# Editing an antibody against a Campylobacter HEAT repeat protein

The surface this antibody covers is built mostly from helices, with exposed hydrophobic side chains set among charged ones and short loops at the margins. It belongs to a HEAT repeat domain-containing protein from Campylobacter, and the sequence shown may be a single domain.

Target: MDEFKTWLEEIKNGKRDDELNFADALGKSEFISYHYDLLFDKNLSDDLRLCLETKFKIHAKTGEDLLLEKLQNATDDEARAKILFMLGAESKFYKDEALKFAREFTKSNDDTLRQTALIVLG

Starting antibody Fv: VH: EVQLVESGGGLVQPGGSLRLSCAASGYTFPGDSIHWVRQAPGKGLEWVGMIDMGNGITRFNPNFKDRFTISADTSKNTAYLQMNSLRAEDTAVYYCATEGYKIFTLAYWGQGTLVTVSS VL: DIQMTQSPSSLSASVGDRVTITCKSSQSITSSLSGINLLAWYQQKPGKAPKLLIYWASNLASGVPSRFSGSGSGTDFTLTISSLQPEDFATYYCQQYLYDPYTFGQGTKVEIK

The two are predicted to dock like this:
């Protein structure tokens, strides 16, 4: 854990430029909750966030378990949209659950959540 | 410098099988992927699928999932496309490609190998 | 699948001309997490493999001349060649890579008059 926090601080300070290697290593680690928290960290650059987003899939079922738990407990439409986007129509383990949430979210007043839901439904 | 060489193309009868190889050399990075893209004569590009060379996970265009399989031999830095139940419509140049660092799409391409499916 | 529609299908232009090619996706291809548009442009010359020109809608790939630029967001994207050169005679493809399967536009053939 501390090694990843130090690595991230060096990236933020411009002392390293290996964002993809960081995201790949984190995806191969046991630190799934930390990886998830970074996806939603508004202080990270967009390109680092894209690296983290892409490499989150390495966690496989355990990653989808966490995403589903977070989606079930989310009350904020921005968070719901992002989590549903991550699970999406391409879920290997929770496709039916993602589709159920997407059907409910098509009724949302939030444009982003509604559009995300329509994409997931196809 | 990244280099990709496809091989294994040729003439095959409808219903037949063929295995293509993509040998990669030069710079690689953790979690690099090899993709397969095809181009029928005079037509556009169609993504077939990919394999993550670091963990062996594959993703497929659903049109090919039942007939094509992607695998790798990481000790040779080589990916394979196994094509079964071939049809005339599978006639194409088959390219392999790798991703660029943080680009996440097809930065480096091989020269392609021609597969012709004909009686 | 996300449909990618290019316009025009072909064009003829003179050396030095400004050339604009458009690409429309059937759905937004912006990542909800990063805000990045996962849209690429490729150049393909006869008998050759495609060459990456632009990634993330607007970023120039290594070694690509600065006369190439990309713009757009969401569903509407543009490739611009500011001053067409003889070596730019090729077919150009857009491609989305946010969702599987990755999908390409049908291509735009640029012919030098």
């Amino acid at each position: 854990m501390d090694e990843f926090k130090t690595w991230l601080e060096e990236i933020k300070n411009g002392k390293r430029d290996d964002e993809l290697n960081f995201a790949d290593a984190l995806g191969k680690s046991e630190f799934i909750s930390y990886h998830y928290d970074l996806l939603f960290d508004k202080n990270l650059s967009d390109d680092l966030r894209l690296c983290l987003e892409t490499k989150f899939k390495i966690h496989a079922k355990t990653g989808e378990d966490l995403l589903l738990e977070k989606l079930q407990n989310a009350t904020d439409d921005e968070a719901r949209a992002k989590i549903l986007f991550m699970l999406g129509a391409e879920s290997k383990f929770y496709k039916d659950e993602a589709l159920k949430f997407a059907r409910e979210f098509t009724k949302s007043n939030d444009d982003t959540l509604r559009q995300t839901a329509l994409i997931v439904l196809g | 410098e990244v280099q990709l060489v496809e091989s294994g193309g040729g003439l095959v009868q409808p219903g037949g099988s063929l295995r293509l190889s993509c040998a990669a050399s030069g710079y690689t990075f953790p979690g690099d992927s090899i993709h397969w893209v095809r181009q029928a004569p005079g037509k556009g590009l169609e993504w077939v699928g990919m394999i993550d060379m670091g963990n062996g996970i594959t993703r497929f265009n659903p049109n090919f999932k039942d007939r094509f399989t992607i695998s790798a031999d990481t000790s040779k830095n080589t990916a394979y496309l196994q094509m079964n139940s071939l049809r005339a419509e599978d006639t194409a140049v088959y390219y392999c490609a790798t991703e660029g660092y943080k680009i996440f799409t097809l930065a480096y391409w091989g020269q392609g190998t021609l597969v012709t499916v004909s009686s | 699948d996300i449909q990618m529609t290019q316009s025009p299908s072909s064009l003829s232009a003179s050396v030095g001309d400004r050339v604009t090619i458009t690409c429309k996706s059937s759905q937004s291809i912006t990542s909800s997490l990063s805000g990045i548009n996962l849209l690429a442009w490729y150049q393909q010359k006869p008998g050759k493999a495609p060459k990456l020109l632009i990634y993330w809608a607007s970023n120039l790939a290594s070694g690509v001349p600065s006369r190439f630029s990309g713009s757009g967001s969401g569903t509407d994207f543009t490739l611009t060649i500011s001053s067409l050169q003889p070596e730019d005679f090729a077919t150009y493809y857009c491609q989305q890579y946010l969702y599987d399967p990755y999908t390409f536009g049908q291509g735009t053939k640029v012919e030098i008059k």

All structures and binding outcomes here are computed predictions, and none has been tested by experiment. Numbering runs sequentially along each chain rather than by an antibody scheme. Antibody residues are labelled heavy or light, and all others are the target's. Each mutant is made from, and compared with, the incumbent, the best design so far.

## Heavy P30T + light Y99N

Heavy P30, in CDR-H1, grazes target N21, D24 and K28. Light Y99, in CDR-L3, rests against F85 and I119.

Predicted binding is greatly reduced, and the starting design remains the incumbent. The mutant has no reliable placement on the target. A small, polar asparagine probably cannot cover the hydrophobic pair as tyrosine does, though the threonine may also contribute.

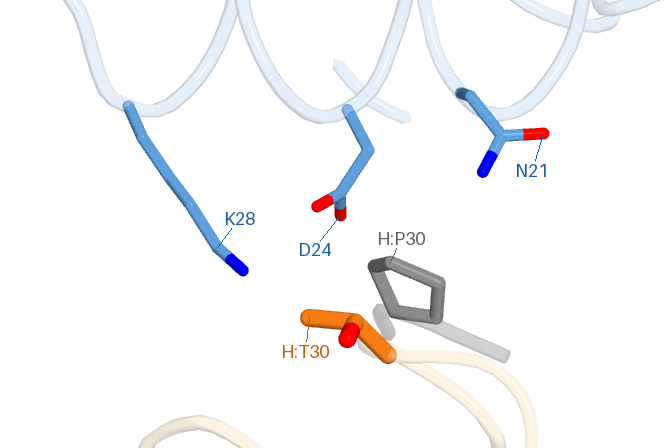
Heavy P30T, laid onto the incumbent's pose near N21, D24 and K28, with the old side chain gray, the new one orange and target residues blue. The close-ups each come from a single predicted structure, whose polar contacts are dashed; the text goes by what most predictions agree on, which may be fewer bonds.

## Heavy F104W + light S34R + light L98E

Heavy F104, in CDR-H3, lies against target L20, L50, C51 and T54. Light S34, in CDR-L1, also touches L50, while light L98 contacts F85.

This mutant is set aside, its predicted binding sharply reduced and its position uncertain. Each edit could be at fault: tryptophan adds bulk, while arginine and glutamate bring charges against hydrophobic side chains.

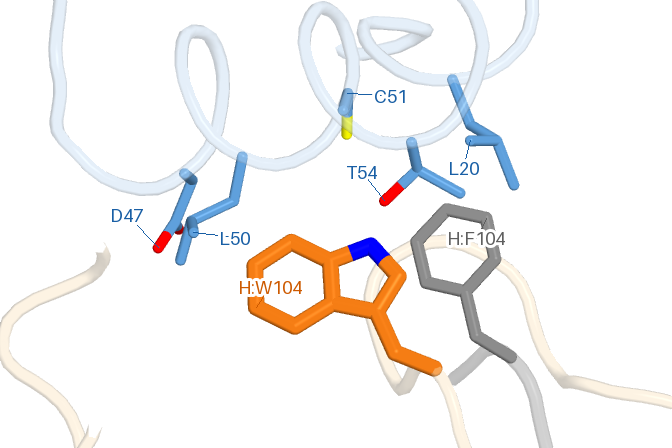
Heavy F104W with target L20, D47, L50, C51 and T54.

## Heavy F104W + light D100E

The same phenylalanine, against L20, L50, C51 and T54, is edited with a different partner. Light D100 touches target E90 and hydrogen-bonds to it through the backbone, despite their like charges.

Predicted binding is again much reduced, with no dependable model of the complex. The shared tryptophan may be too large for its site, although neither mutant isolates it, and the longer glutamate could worsen repulsion from E90.

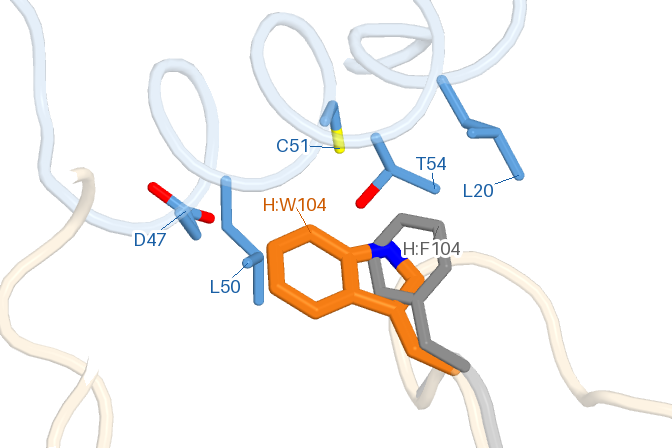
Heavy F104W, laid onto the incumbent's pose among target L20, D47, L50, C51 and T54.

## Heavy F29L + light S34Q + light I36V

Heavy F29 leans on target L20. Light S34 and light I36 both meet L50, with the isoleucine also reaching D46.

The result is a large reduction in predicted binding, and no clear docking arrangement emerges. Leucine and valine keep the hydrophobic character but are smaller, so they may leave gaps, while glutamine may crowd the serine's space.

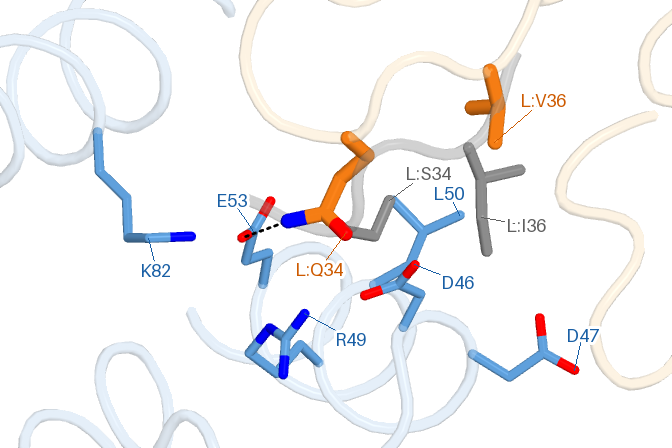
Light S34Q + light I36V beside target D46, D47, R49, L50, E53 and K82.

## Heavy Y101L + heavy K102G + light W56F

Heavy Y101 sits against target L20 and hydrogen-bonds to its backbone and to N21. Heavy K102 forms salt bridges with E19 and D47 and touches C51. Light W56, in CDR-L2, covers D47 and L50.

Predicted binding is severely reduced, and the complex cannot be modelled with confidence. Leucine has no hydroxyl, glycine has no charged side chain, and phenylalanine is smaller than tryptophan, so several interactions probably weaken together.

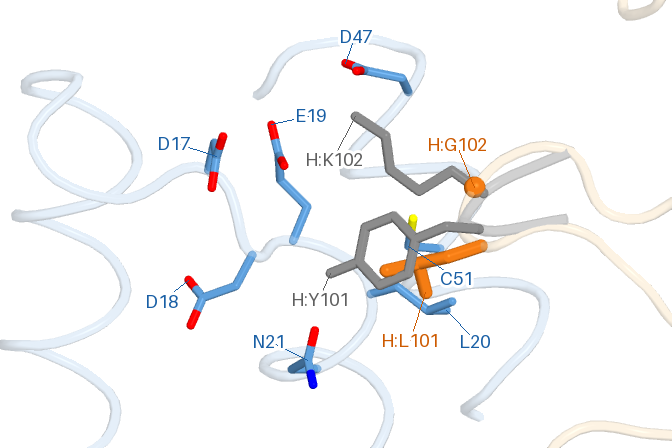
Heavy Y101L + heavy K102G, laid onto the incumbent's pose near target D17 to N21, D47 and C51.

## Heavy G31K + heavy Y101I + light L98F

Heavy G31 makes a backbone hydrogen bond to target K55. Heavy Y101 engages L20 and N21, and light L98 touches F85.

Here predicted binding is strongly reduced, leaving the antibody's position unresolved. The new lysine may be repelled by K55, isoleucine cannot hydrogen-bond through its side chain, and phenylalanine may crowd F85. Their effects cannot be separated.

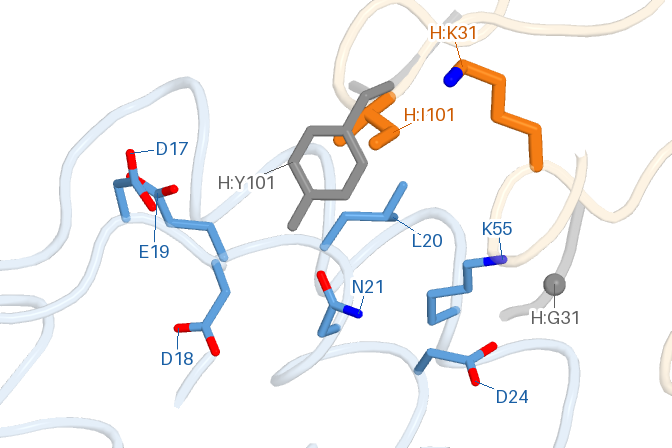
Heavy Y101I + heavy G31K, laid onto the incumbent's pose near target D17 to N21, D24 and K55.

## Heavy P30G + heavy I57L + light L33I

Heavy P30 only brushes target N21, D24 and K28, as heavy I57 in CDR-H2 does K92. Light L33 nestles among R49, E53, K82, F85 and M86.

Predicted binding is improved, and this mutant becomes the incumbent. Light I33 retains E53, K82, F85 and M86, reaches L39 and makes a backbone hydrogen bond with R49, which light S34 now touches too. Heavy G30 just grazes L20, and heavy L57 has no lasting contact. The contacts suggest that isoleucine's branching suits this site, but the heavy edits could act through loop shape.

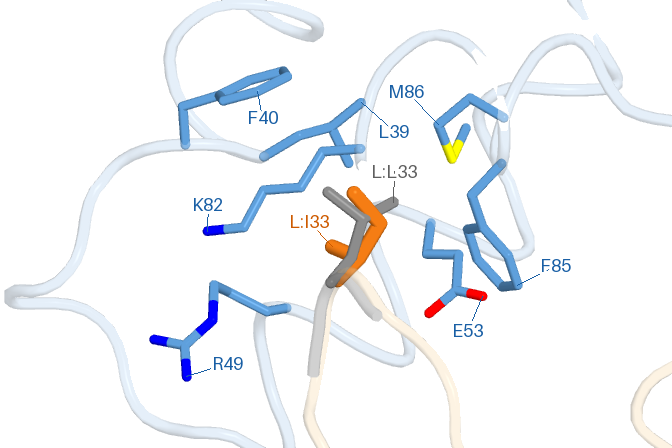
Light L33I among target L39, F40, R49, E53, K82, F85 and M86.

## Heavy F104H + light I33L

Heavy F104 contacts target L20, L50, C51 and T54. Light I33, bonded to R49 and set among L39, E53, K82, F85 and M86, returns to leucine.

Predicted binding is reduced by a wide margin, and no trustworthy pose remains. Since the starting design docks with that leucine, the likelier culprit is histidine, a smaller, more polar ring in a largely hydrophobic site.

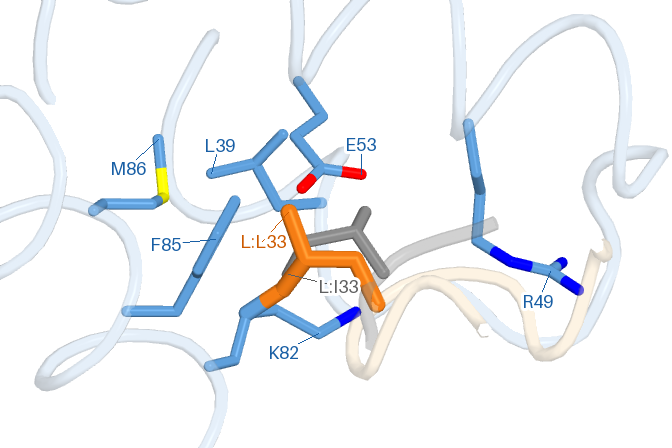
Light I33L with target L39, R49, E53, K82, F85 and M86.

## Heavy D52R + heavy Y101R + light S32W

Heavy D52 is in marginal contact with target K55. In this incumbent, heavy Y101 rests on L20 and hydrogen-bonds to the backbones of E19 and L20. Light S32 touches F85.

A steep reduction in predicted binding follows, without a settled pose. Plausible causes include a positive charge near K55, the loss of the tyrosine ring and the bulk of tryptophan beside F85.

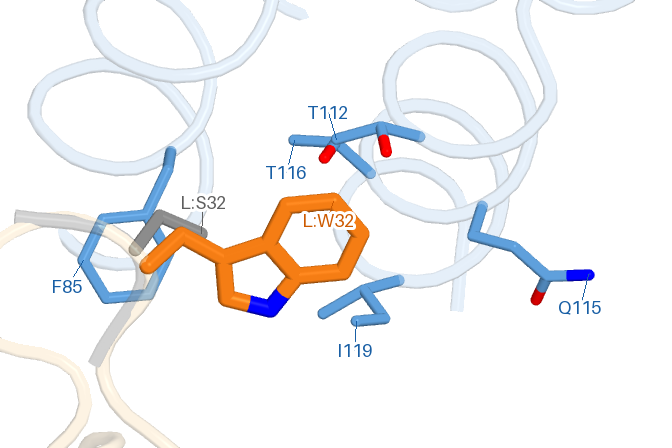
Light S32W near target F85, T112, Q115, T116 and I119.

## Heavy Y101R + heavy K102N + light D100N

Heavy Y101 holds the backbone at target E19 and L20, heavy K102 pairs with E19 and D47, and light D100 lies against E90.

Predicted binding is heavily reduced, and the placement is unreliable. Arginine apparently cannot make up for losing both the ring and the neighbouring lysine's salt bridges. Any benefit from removing the like charge near E90 is hidden.

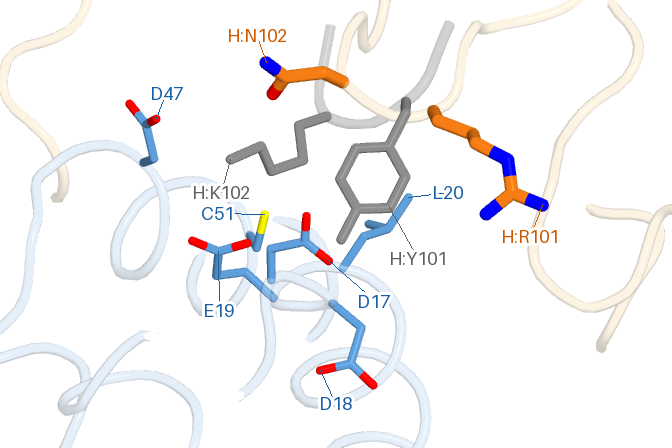
Heavy Y101R + heavy K102N, laid onto the incumbent's pose near target D17 to L20, D47 and C51.

## Heavy L57E + light S32P

Heavy L57 has no persistent contact with the target, while light S32 touches F85.

With this pair, predicted binding is improved, and the mutant takes over as incumbent. Heavy E57 forms a salt bridge with K92, and light P32 fits against K82, F85 and T112. Elsewhere, heavy Y101 regains its hydrogen bond to N21, and light S28 makes a backbone hydrogen bond with Q115. Charge pairing and a compact ring that may stiffen CDR-L1 are both plausible causes, and neither is tested alone.

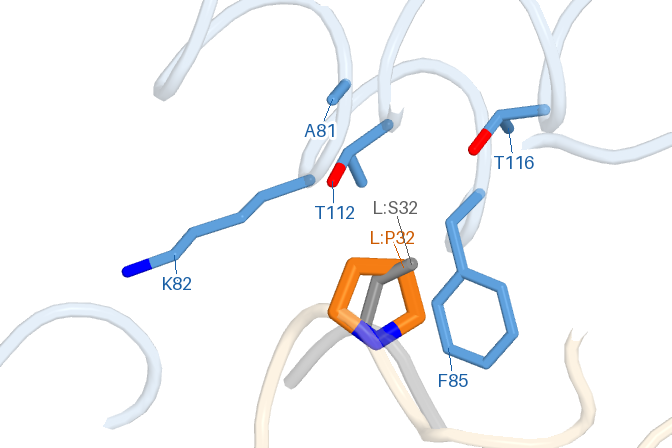
Light S32P with target A81, K82, F85, T112 and T116.

## Heavy Y101M + light P32T + light L98N

Heavy Y101 engages target L20 and N21. Light P32 meets K82, F85 and T112, and light L98 also lies on F85.

Predicted binding is far reduced, and no convincing complex forms in the model. Methionine lacks the tyrosine's hydroxyl, and the light edits probably give F85 poorer, more polar cover.

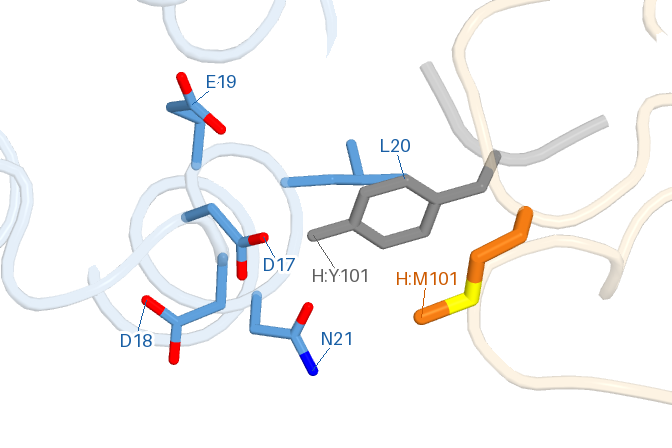
Heavy Y101M, laid onto the incumbent's pose beside target D17 to N21.

## Light P32K + light I33L

These CDR-L1 neighbours share target K82 and F85. The proline also reaches T112, while the isoleucine contacts L39, E53 and M86 and hydrogen-bonds to R49.

Predicted binding is greatly reduced, so the incumbent stays. Light K32 keeps only F85, and light L33 loses L39 and the R49 bond. Light S31 gains contact with F85, but heavy F29 leaves L20 and D24, and heavy Y101 loses its bond to N21. A lysine near K82 and a looser loop may shift the whole antibody.

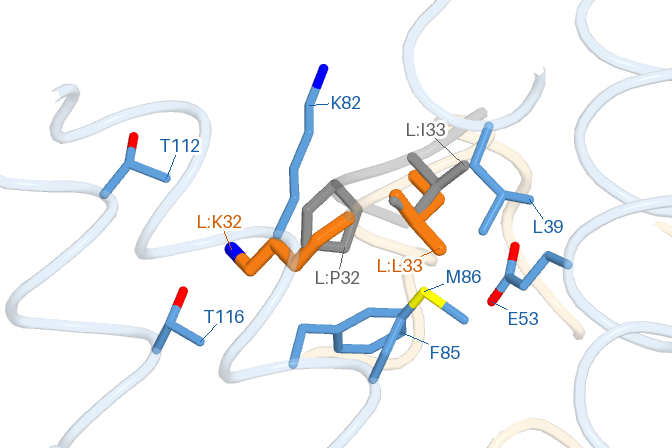
Light I33L + light P32K with target L39, E53, K82, F85, M86, T112 and T116.

## Heavy Y101V + light S34N + light Y99L

Heavy Y101 contacts target L20 and N21, light S34 lies against R49 and L50, and light Y99 covers F85 and I119.

The mutant shows much reduced predicted binding and no well-defined pose. Replacing both tyrosines with shorter aliphatic residues probably weakens separate parts of the interface at once, and asparagine's part is unclear.

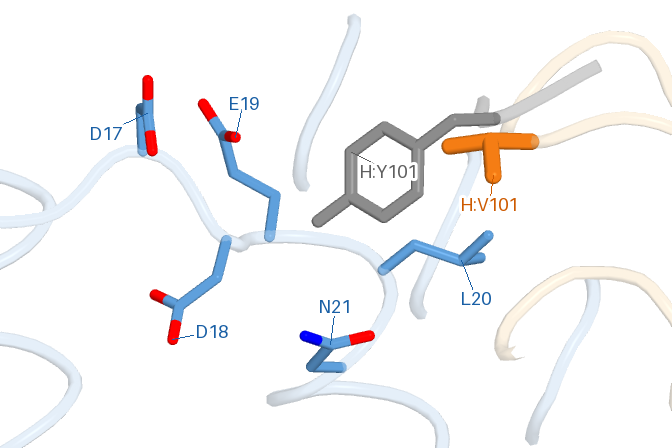
Heavy Y101V beside target D17 to N21.

## Heavy F29M + light S28N + light S34P

Heavy F29 now spans target L20, N21 and D24. Light S28 has its backbone hydrogen bond with Q115, and light S34 touches R49 and L50.

Predicted binding is sharply reduced. Light P34 adds contact with D46, but heavy M29 merely skims N21, and light N28 only brushes Q115 and I119. Heavy Y101 loses its bond to N21, and light L38 leaves L50. The proline's local gain seems outweighed by losses elsewhere.

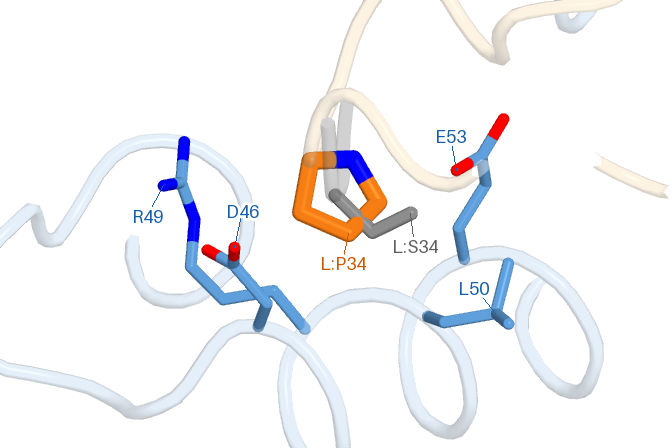
Light S34P with target D46, R49, L50 and E53.

## Heavy F29Q + heavy F104N + light S31L

Both phenylalanines touch target L20, with heavy F29 extending to N21 and D24, and heavy F104 to L50, C51 and T54. Light S31 hydrogen-bonds to E53.

Predicted binding is reduced drastically, with no credible pose, and the incumbent stands. The likely reason is mismatched chemistry: amides replace rings at a hydrophobic patch, and leucine replaces a hydroxyl facing an acid.

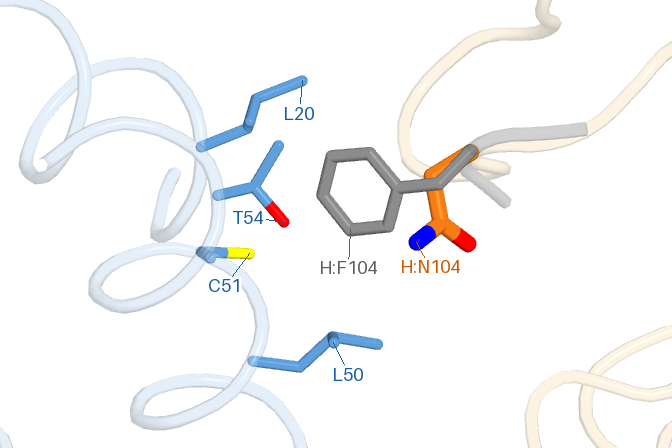
Heavy F104N, laid onto the incumbent's pose among target L20, L50, C51 and T54.

## What this target wants from a binder

The best design carries heavy P30G + heavy I57E + light S32P + light L33I. Its predicted binding is greatly improved over the start, and its interface is modelled with confidence.

Final design: VH: EVQLVESGGGLVQPGGSLRLSCAASGYTFGGDSIHWVRQAPGKGLEWVGMIDMGNGETRFNPNFKDRFTISADTSKNTAYLQMNSLRAEDTAVYYCATEGYKIFTLAYWGQGTLVTVSS VL: DIQMTQSPSSLSASVGDRVTITCKSSQSITSPISGINLLAWYQQKPGKAPKLLIYWASNLASGVPSRFSGSGSGTDFTLTISSLQPEDFATYYCQQYLYDPYTFGQGTKVEIK

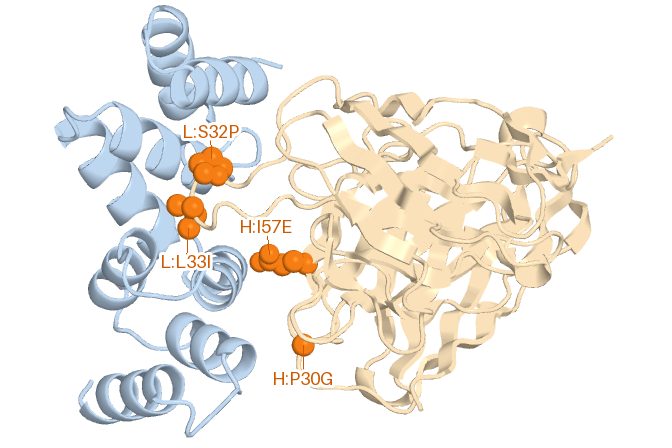
The whole final complex, with the target pale blue, the binder pale orange and side chains that differ from the start as orange spheres.

The predictions favor keeping the rings around target L20 and L50: heavy F29, heavy F104, light W56 and heavy Y101, which also hydrogen-bonds to the target. Around F85, they favor compact hydrophobic residues at light P32 and light I33, supported by light L98 and light Y99. Polar positions do best with matched partners: heavy K102 with E19 and D47, heavy E57 with K92, and light S31 with E53.

The predictions disfavor resizing those rings or making them more polar, replacing the small light S34, and putting positive charge near target K55 or K82. Light D100 still sits near the like-charged E90, with no better replacement established. Because every mutant combines edits, these preferences are inferences, best supported at heavy Y101 and heavy F104, where every replacement tried accompanies a large loss of predicted binding.